Engineer: This site on a bacterial polysaccharide biosynthesis protein sets a greasy helix beside strands, polar loops and acidic side chains. How does a nanobody cover the hydrophobic surface while satisfying the polar groups?

The target: SVSPLFCDLIKSGKPLTITDPNMTRFMMTLEDAVDLVLYAFEHGNNGDIFVQKAPAATIQTLAIALKELLNAHEHPINIIGTRHGEKLYEALLSREEMIAAEDMGDYYRVPPDLRDLNYGKYVEHGDRRISEVEDYNSHNTERLDVEGMKKLLLKLPFIRAIRSGEDYELDS

The starting nanobody: EVQLVESGGGLVQPGRSLTLSCAASGFNVSEYALGWYRQAPGKQRELVAAIIFGETVYADSVKGRFTISRDNAKNSIYLQMNSLRPEDTALYYCAAAKFKGAKLYWGQGTQVTVSS

Modelled complex:
């Protein structure tokens, strides 16, 4: 993904390349993903979808955070423009899925049979703003600043390995 | 379209071994978190073993006796159960979940009965 690529570019002395610095991506750790899966297995039924309410960051924030963690404050960033096929944000749940979603605190649960719907919460409580429901995406979730991004990155084994001078393997 | 089909259950004597298989269709097992769960009569469903991002997790009660594995070429998941005990008697389920939106898939289960 983007983080290992940026680390390789910093180590090789090549500029960090960004298509759009305001592009966002969800920032989930391996630990978060394991927790999501275990939660889903414990609480879910066949066909359920569980999604972590995960924070997101702009690619610019990620780049700055990495530069600070690797003591590469002067490393250049080259903005190269829009690439074919790159999206400005990620979506994890569609609008229809969000309408059906159950808010479980740290997670959303979407049942496979949408006929057992949460539509009632929009109608019964006088809330008829189904048209205002958005998908769940990296632009409309909690946003990390540089310090928050750094804290998250330090949880990653490959980041800790780079900072200590050890070799690391790229994640797919 | 997605299916998980367990096989290999049966009646075995204590101390013996058994291999459970789970054939997956409609997705590649290499892209999913994979698990085996069991439910004994009168008990809650409990984790037995899982593979998540290449790391294995085992329940304490089965550590050292059970091994979870996958075969990407056969698109299958296995549970090798050694030194079986009567308390391992349960309906065993294969499970899979995708990352980033953990959509759950469960099999129908295969019965394992450990008795003299």
């Amino acid at each position: 993904s983007v983080s290992p690529l940026f680390c390789d570019l910093i180590k090789s002395g090549k500029p960090l390349t960004i298509t759009d610095p305001n592009m966002t991506r969800f920032m989930m750790t391996l630990e978060d993903a394991v927790d999501l899966v275990l939660y889903a297995f414990e609480h879910g039924n066949n066909g359920d979808i569980f999604v972590q309410k995960a924070p997101a960051a702009t690619i610019q924030t990620l780049a700055i955070a990495l530069k600070e963690l690797l003591n590469a404050h002067e490393h250049p960033i080259n903005i190269i423009g829009t690439r074919h096929g790159e999206k400005l944000y990620e979506a994890l749940l569609s609008r229809e899925e969000m309408i059906a979603a159950e808010d479980m605190g740290d997670y959303y649960r979407v049942p496979p049979d949408l006929r057992d719907l949460n539509y009632g919460k929009y109608v019964e409580h006088g809330d008829r703003r189904i048209s205002e429901v958005e998908d769940y995406n990296s632009h409309n979730t909690e946003r990390l600043d540089v310090e928050g991004m750094k804290k998250l990155l330090l949880k990653l084994p490959f980041i800790r390995a780079i900072r200590s001078g050890e070799d690391y393997e790229l994640d797919s | 379209e997605v299916q998980l089909v367990e096989s290999g259950g049966g009646l075995v004597q204590p101390g013996r071994s058994l291999t459970l298989s789970c054939a997956a269709s409609g997705f590649n097992v290499s892209e999913y978190a994979l698990g085996w769960y069991r439910q004994a009569p009168g008990k809650q469903r409990e984790l037995v073993a899982a593979i998540i991002f290449g790391e294995t997790v085992y329940a304490d009660s089965v550590k050292g006796r059970f091994t979870i594995s996958r075969d990407n070429a056969k698109n299958s998941i296995y549970l090798q159960m050694n030194s079986l005990r009567p308390e391992d008697t349960a309906l065993y389920y294969c499970a899979a979940a995708k990352f980033k939106g953990a959509k759950l898939y469960w099999g129908q289960g295969t019965q394992v009965t450990v008795s003299s």

Analyst: Every structure and binding outcome here is computed, not measured. Numbering is sequential along each chain, with no antibody scheme. Each step is compared with the working design, the best so far.

Engineer: The binder's CDR3 residue K100 forms a salt bridge with target E90 and rests against L92. Characterise the outcome of K100→V.

Analyst: Predicted binding is unchanged, so lysine stays. Valine loses the bridge and only grazes L92, suggesting those contacts add little here.

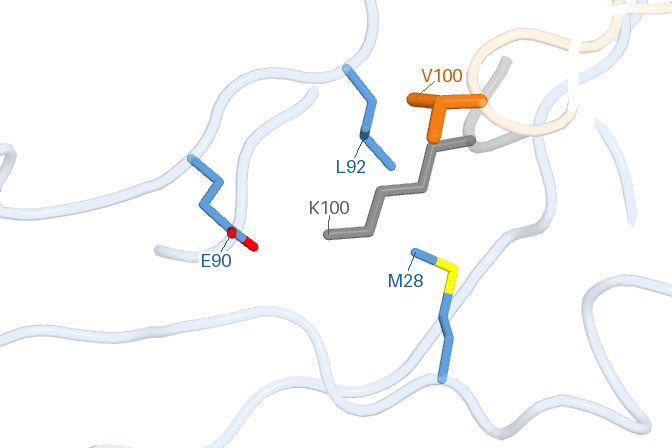
K100→V, with the old side chain gray, the new one orange, and target M28, E90 and L92 blue. Only one of the repeated predictions is pictured each time, with dashes for its possible hydrogen bonds; the text goes by what most predictions agree on, which may be fewer bonds.

Engineer: In CDR3, A97 touches target F41. Could A97→L weaken the interaction?

Analyst: Unlikely; it is predicted to stay similar, and alanine remains. Leucine adds target V37, but binder L104 loses target A40, perhaps an even trade.

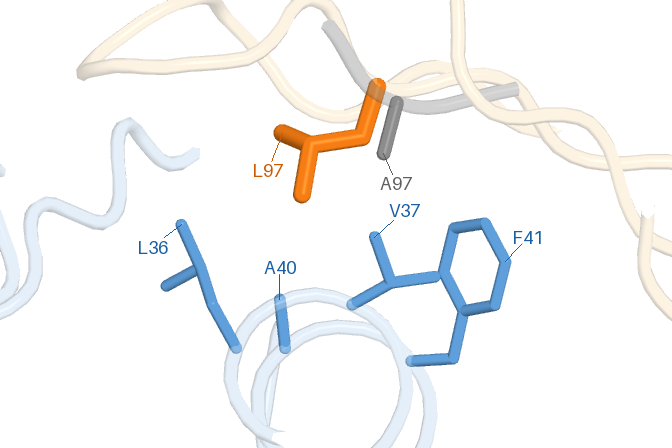
A97→L beside target V37, A40 and F41.

Engineer: CDR3's L104 contacts target A40, F41, G44 and F50, and pairs backbones with G47 and D48. Can I order L104→I without losing binding?

Analyst: Yes, predicted binding holds steady, though the mutation isn't adopted. The isomer keeps those contacts, which may explain the tie, while binder F99 loses target V37.

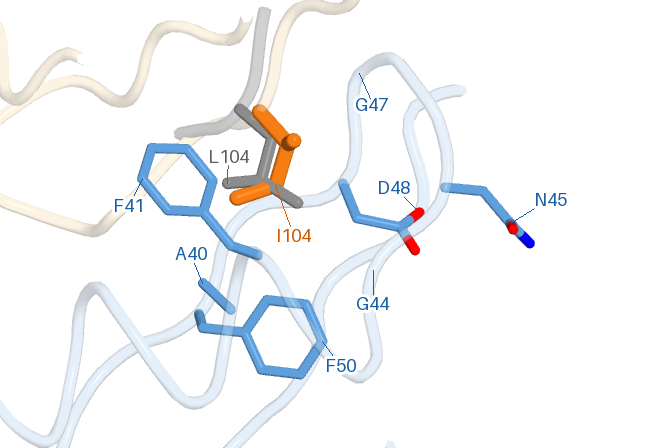
L104→I among target A40, F41, G44 and F50.

Engineer: In CDR2, I52 lies against target V34, V37 and L38. Any binding penalty from I52→M?

Analyst: None predicted, and no bonus either, so isoleucine stays. Methionine drops L38 but covers both valines, apparently enough.

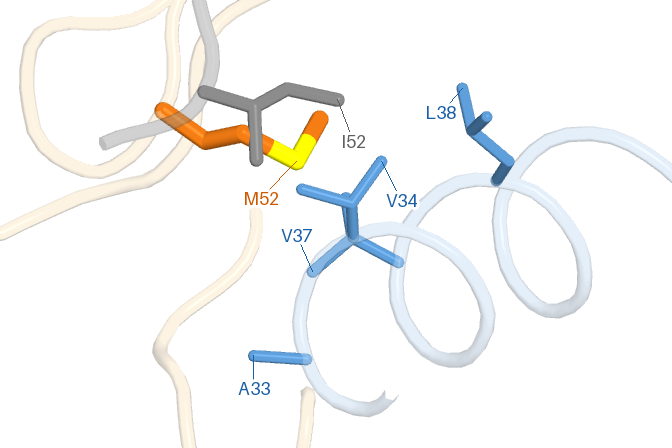
I52→M against target V34, V37 and L38.

Engineer: CDR3's A102 touches target L36 and pairs backbones with F50. How should A102→F rank against the working design?

Analyst: Below it in predicted binding. The ring adds target V37, but binder K100 loses target L92. Its bulk may displace the loop.

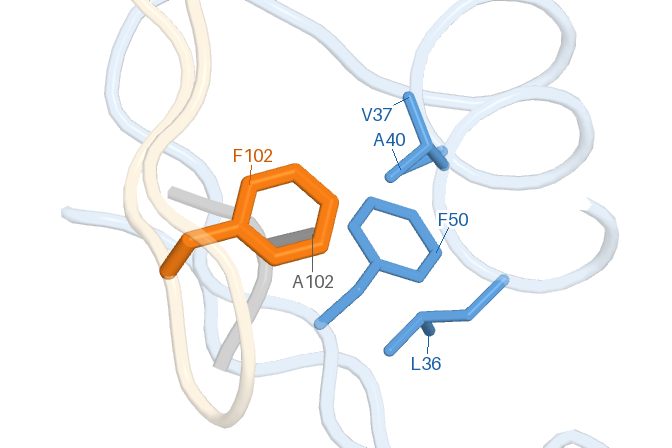
A102→F near target L36, V37 and F50.

Engineer: Would L104→V, shortening the binder side chain against target A40, F41, G44 and F50, leave it binding any differently?

Analyst: Yes, more strongly by prediction, and it joins the working design. Valine keeps A40, F50 and the backbone pairing. Binder W106 gains a hydrogen bond to target G44, and binder K100 reaches target M28. A shorter side chain may let its neighbours settle closer.

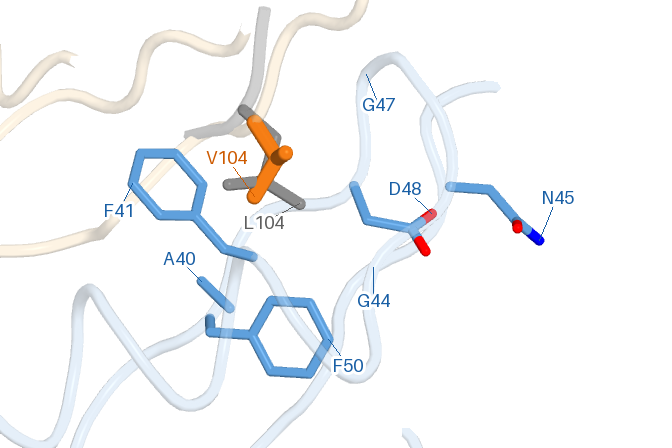
L104→V with target A40, G47, D48 and F50.

Engineer: In CDR3, A97 meets target F41, A102 meets L36 and F50, and K103 meets G47 and I49. Characterise A97→L, A102→L and K103→R together.

Analyst: Severely impaired binding is predicted. No reliable pose emerges, so contacts can't explain it, and no single mutation takes the blame.

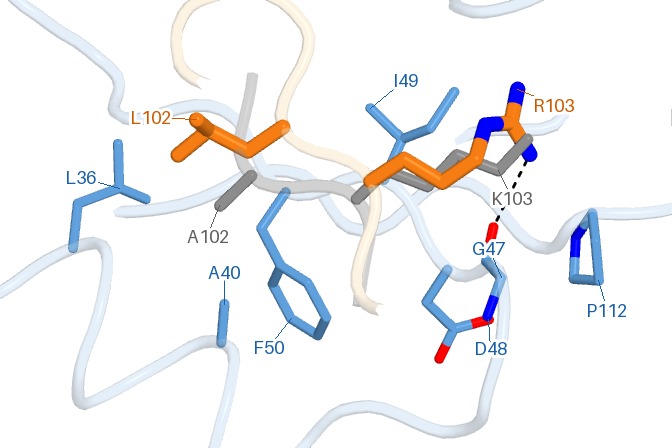
A102→L and K103→R near target L36, G47, I49 and F50.

Engineer: Could binder A102→W, at the contact with target L36 and F50, weaken the interaction?

Analyst: Yes, a large loss is expected. Tryptophan touches target L36 and V37, but the pose shifts and the F50 backbone bond disappears. As with phenylalanine, the space seems too tight.

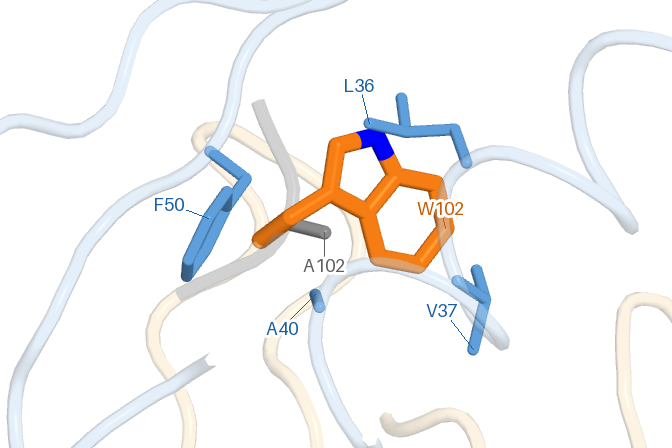
A102→W beside target L36, V37 and F50.

Engineer: The binder's A33, in CDR1, sits against target V37. Is A33→V safe to order?

Analyst: No, predicted binding drops sharply. Valine still touches V37, but binder I52 loses that contact, and binder R45 loses its hydrogen bond to target F41. Even modest bulk may wedge the surfaces apart.

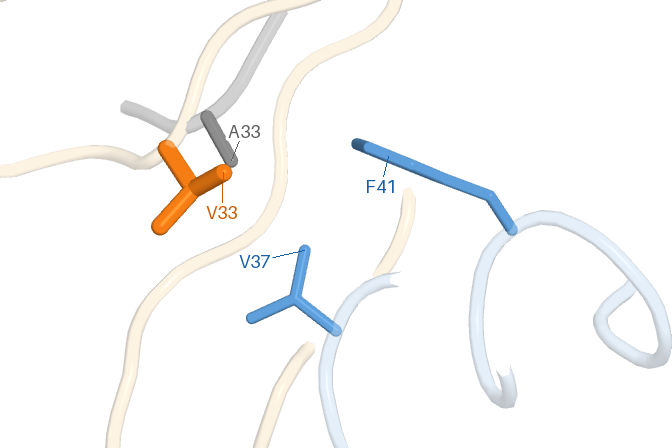
Binder A33→V facing target V37 and F41.

Engineer: CDR3's Y105 only brushes target N46. Any penalty from Y105→D?

Analyst: Yes, a large predicted penalty. Aspartate also brushes N46, while binder F53 loses target V34 and binder W106 loses its bond to target G44. Tyrosine may support the loop's shape.

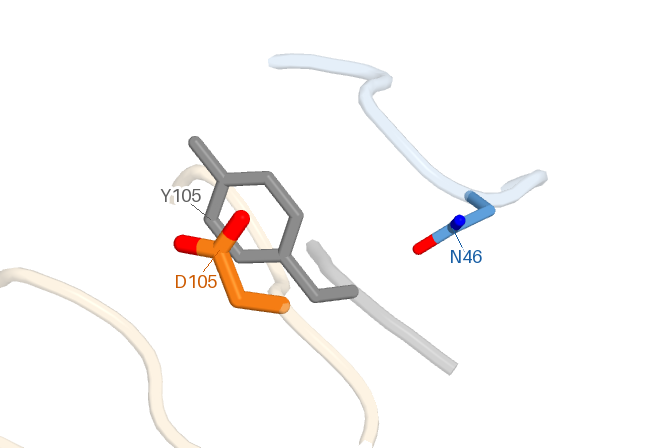
Y105→D near target N46.

Engineer: CDR1's L34 and CDR3's A96 graze target F41, while CDR3's G101 skims target L36, I49, F50 and V51. Where does L34→F with A96→Y and G101→F rank?

Analyst: Below the working design, as modelled. Binder F101 gains target I49 and V51, but the other rings add no firm contact, and binder A97 loses F41. Crowding is plausible, though its source is unresolved.

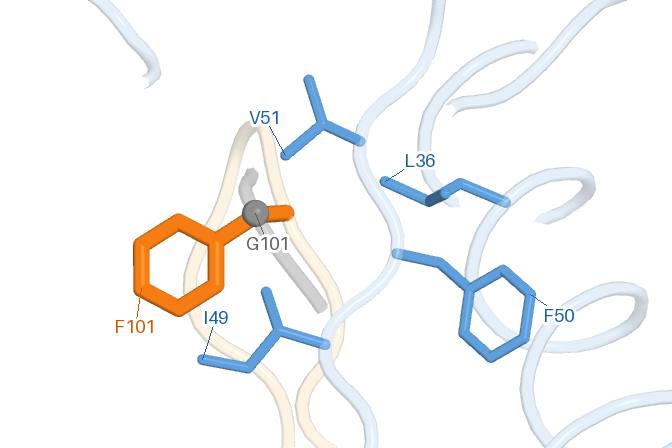
G101→F with target L36, I49, F50 and V51.

Engineer: Binder K103 lies along target G47 and I49. Would K103→T bind any differently?

Analyst: Yes, more weakly in the prediction. Threonine keeps both contacts, so they don't explain the loss.

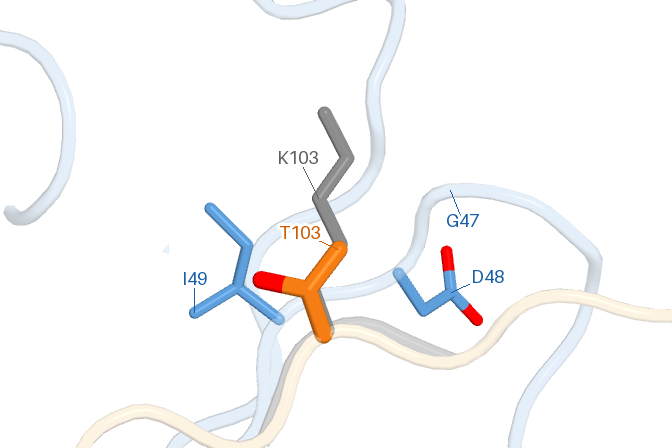
K103→T beside target G47, D48 and I49.

Engineer: CDR3's K98 hardly reaches target V37. Characterise K98→T.

Analyst: Improved binding is predicted, and it carries forward. Threonine remains peripheral, while binder V104 gains target F41 and binder K100 loses target M28. The benefit may be indirect, through loop shape.

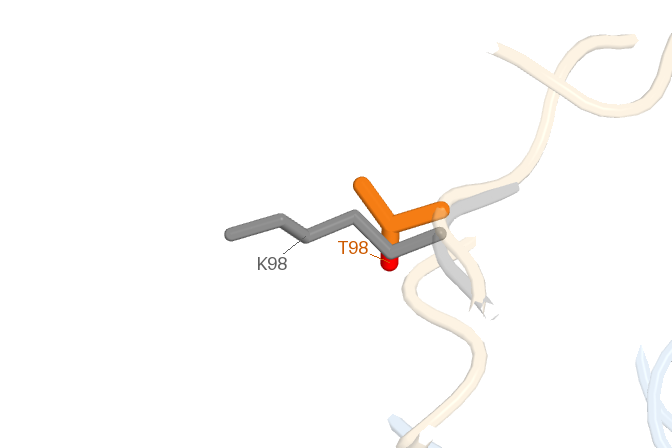
K98→T, with no target residue close enough to draw.

Engineer: Binder A33 now touches target V37 and F41, CDR3's A95 touches F41, and binder K103 touches target G47 and I49. Could A33→I, A95→W and K103→V weaken the interaction?

Analyst: Yes, greatly, by prediction, leaving no dependable pose. Enlarging two alanines facing the helix may obstruct it, but the effects can't be separated.

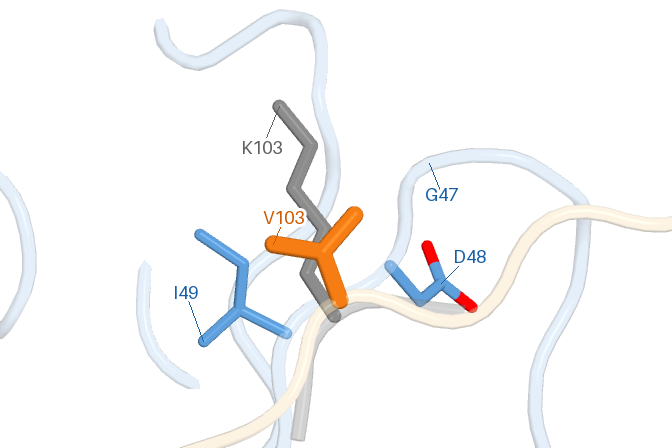
K103→V laid onto the earlier design's pose, near target G47, D48 and I49.

Engineer: Can I order binder K103→I, again beside target G47 and I49, without worry?

Analyst: No, binding is expected to drop. Both contacts persist, as with threonine. Losing lysine's charge or flexibility might be the cost.

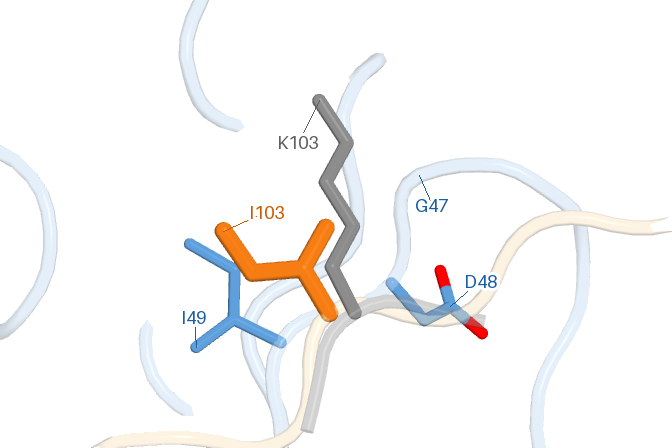
K103→I alongside target G47, D48 and I49.

Engineer: Binder G101 skims target I49, F50 and V51; its neighbour A102 meets target L36 and F50, and K103 meets target G47 and I49. Any penalty from G101→R, A102→V and K103→I?

Analyst: None; it's a predicted bonus, and all three are kept. Arginine touches I49, hydrogen-bonds to target L92's backbone and forms a salt bridge with target E97. Valine retains the backbone pairing and nestles against target L36, A40 and F50, while isoleucine keeps only G47. Since K103→I alone hurt, the gain probably involves one or both of the others.

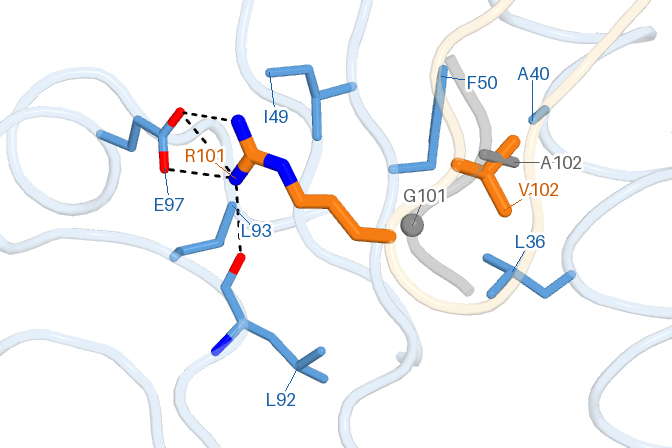
G101→R and A102→V among target L36, A40, F50, L92 and E97.

Engineer: Binder A96 lies at the fringe of target F41. How should A96→I rank?

Analyst: Below the working design in predicted binding. Isoleucine still only grazes F41, while binder V104 loses target F50 and binder W106 loses target G44 and N45. Bulk here may distort the base of CDR3.

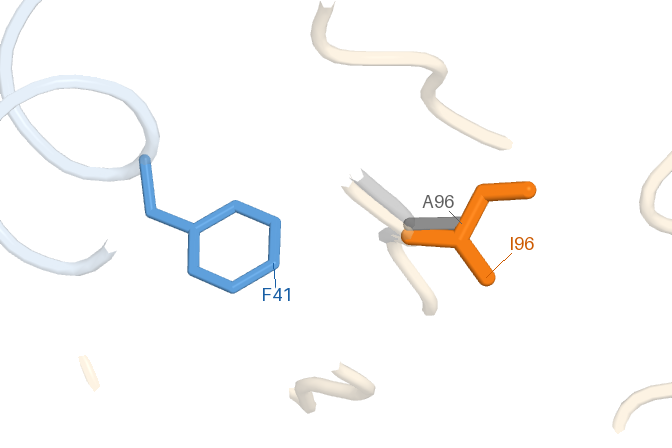
A96→I near target F41.

Engineer: CDR1's G35 grazes target F41, and CDR3's F99 touches target V37. Binder V104 contacts target A40, F41 and F50, pairing backbones with G47 and D48. Would G35→M, F99→L and V104→R change binding?

Analyst: Yes, it is predicted to weaken. Methionine reaches V37 and F41, but leucine makes no steady contact. Arginine bonds to the backbone of target F41 and G44, and the G47 and D48 pairing is lost. That loss may matter, though no mutation is isolated.

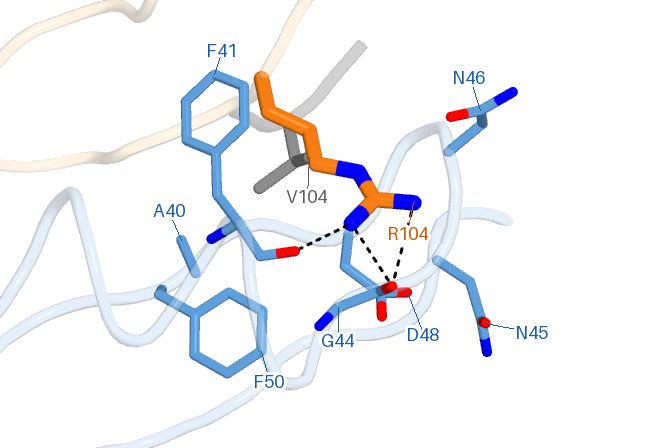
V104→R with target F41, G44, N45 and D48.

Engineer: Which design comes out best overall?

Analyst: The one carrying K98→T, G101→R, A102→V, K103→I and L104→V. It is predicted to bind far better than the start, with a confidently modelled interface.

Its sequence: EVQLVESGGGLVQPGRSLTLSCAASGFNVSEYALGWYRQAPGKQRELVAAIIFGETVYADSVKGRFTISRDNAKNSIYLQMNSLRPEDTALYYCAAATFKRVIVYWGQGTQVTVSS

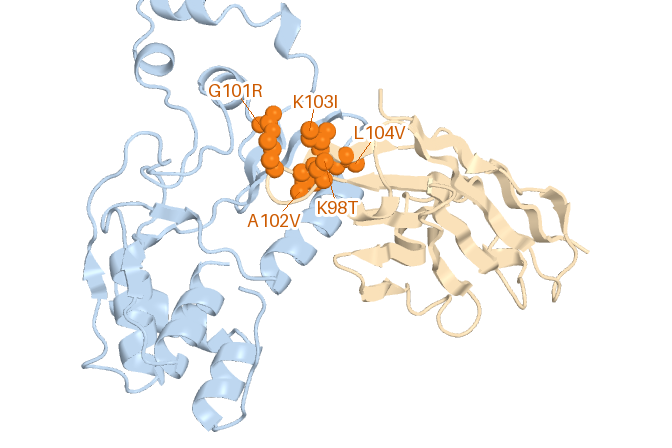
The final complex, target pale blue and binder pale orange, with mutated side chains as orange spheres.

Engineer: What does this target want from a binder?

Analyst: The predictions favor backbone pairing from binder positions 102 and 104 to target F50, G47 and D48, with compact hydrophobic side chains such as valine at both. Around the target helix bearing V37 and F41, they favor small binder residues at 33, 95 and 96, surrounded by hydrophobic Y37, I52, F53, F99 and W106, with R45 bonding to the target backbone. They also favor binder T98 and Y105 and, in combination with V102 and I103, an arginine at 101 reaching target E97.

They disfavor aromatic rings at binder 102, added bulk at 33 or 96, aspartate at 105, and threonine or isoleucine at 103 as a lone mutation. Above all, they suggest avoiding extra side-chain contact that costs the backbone pairing.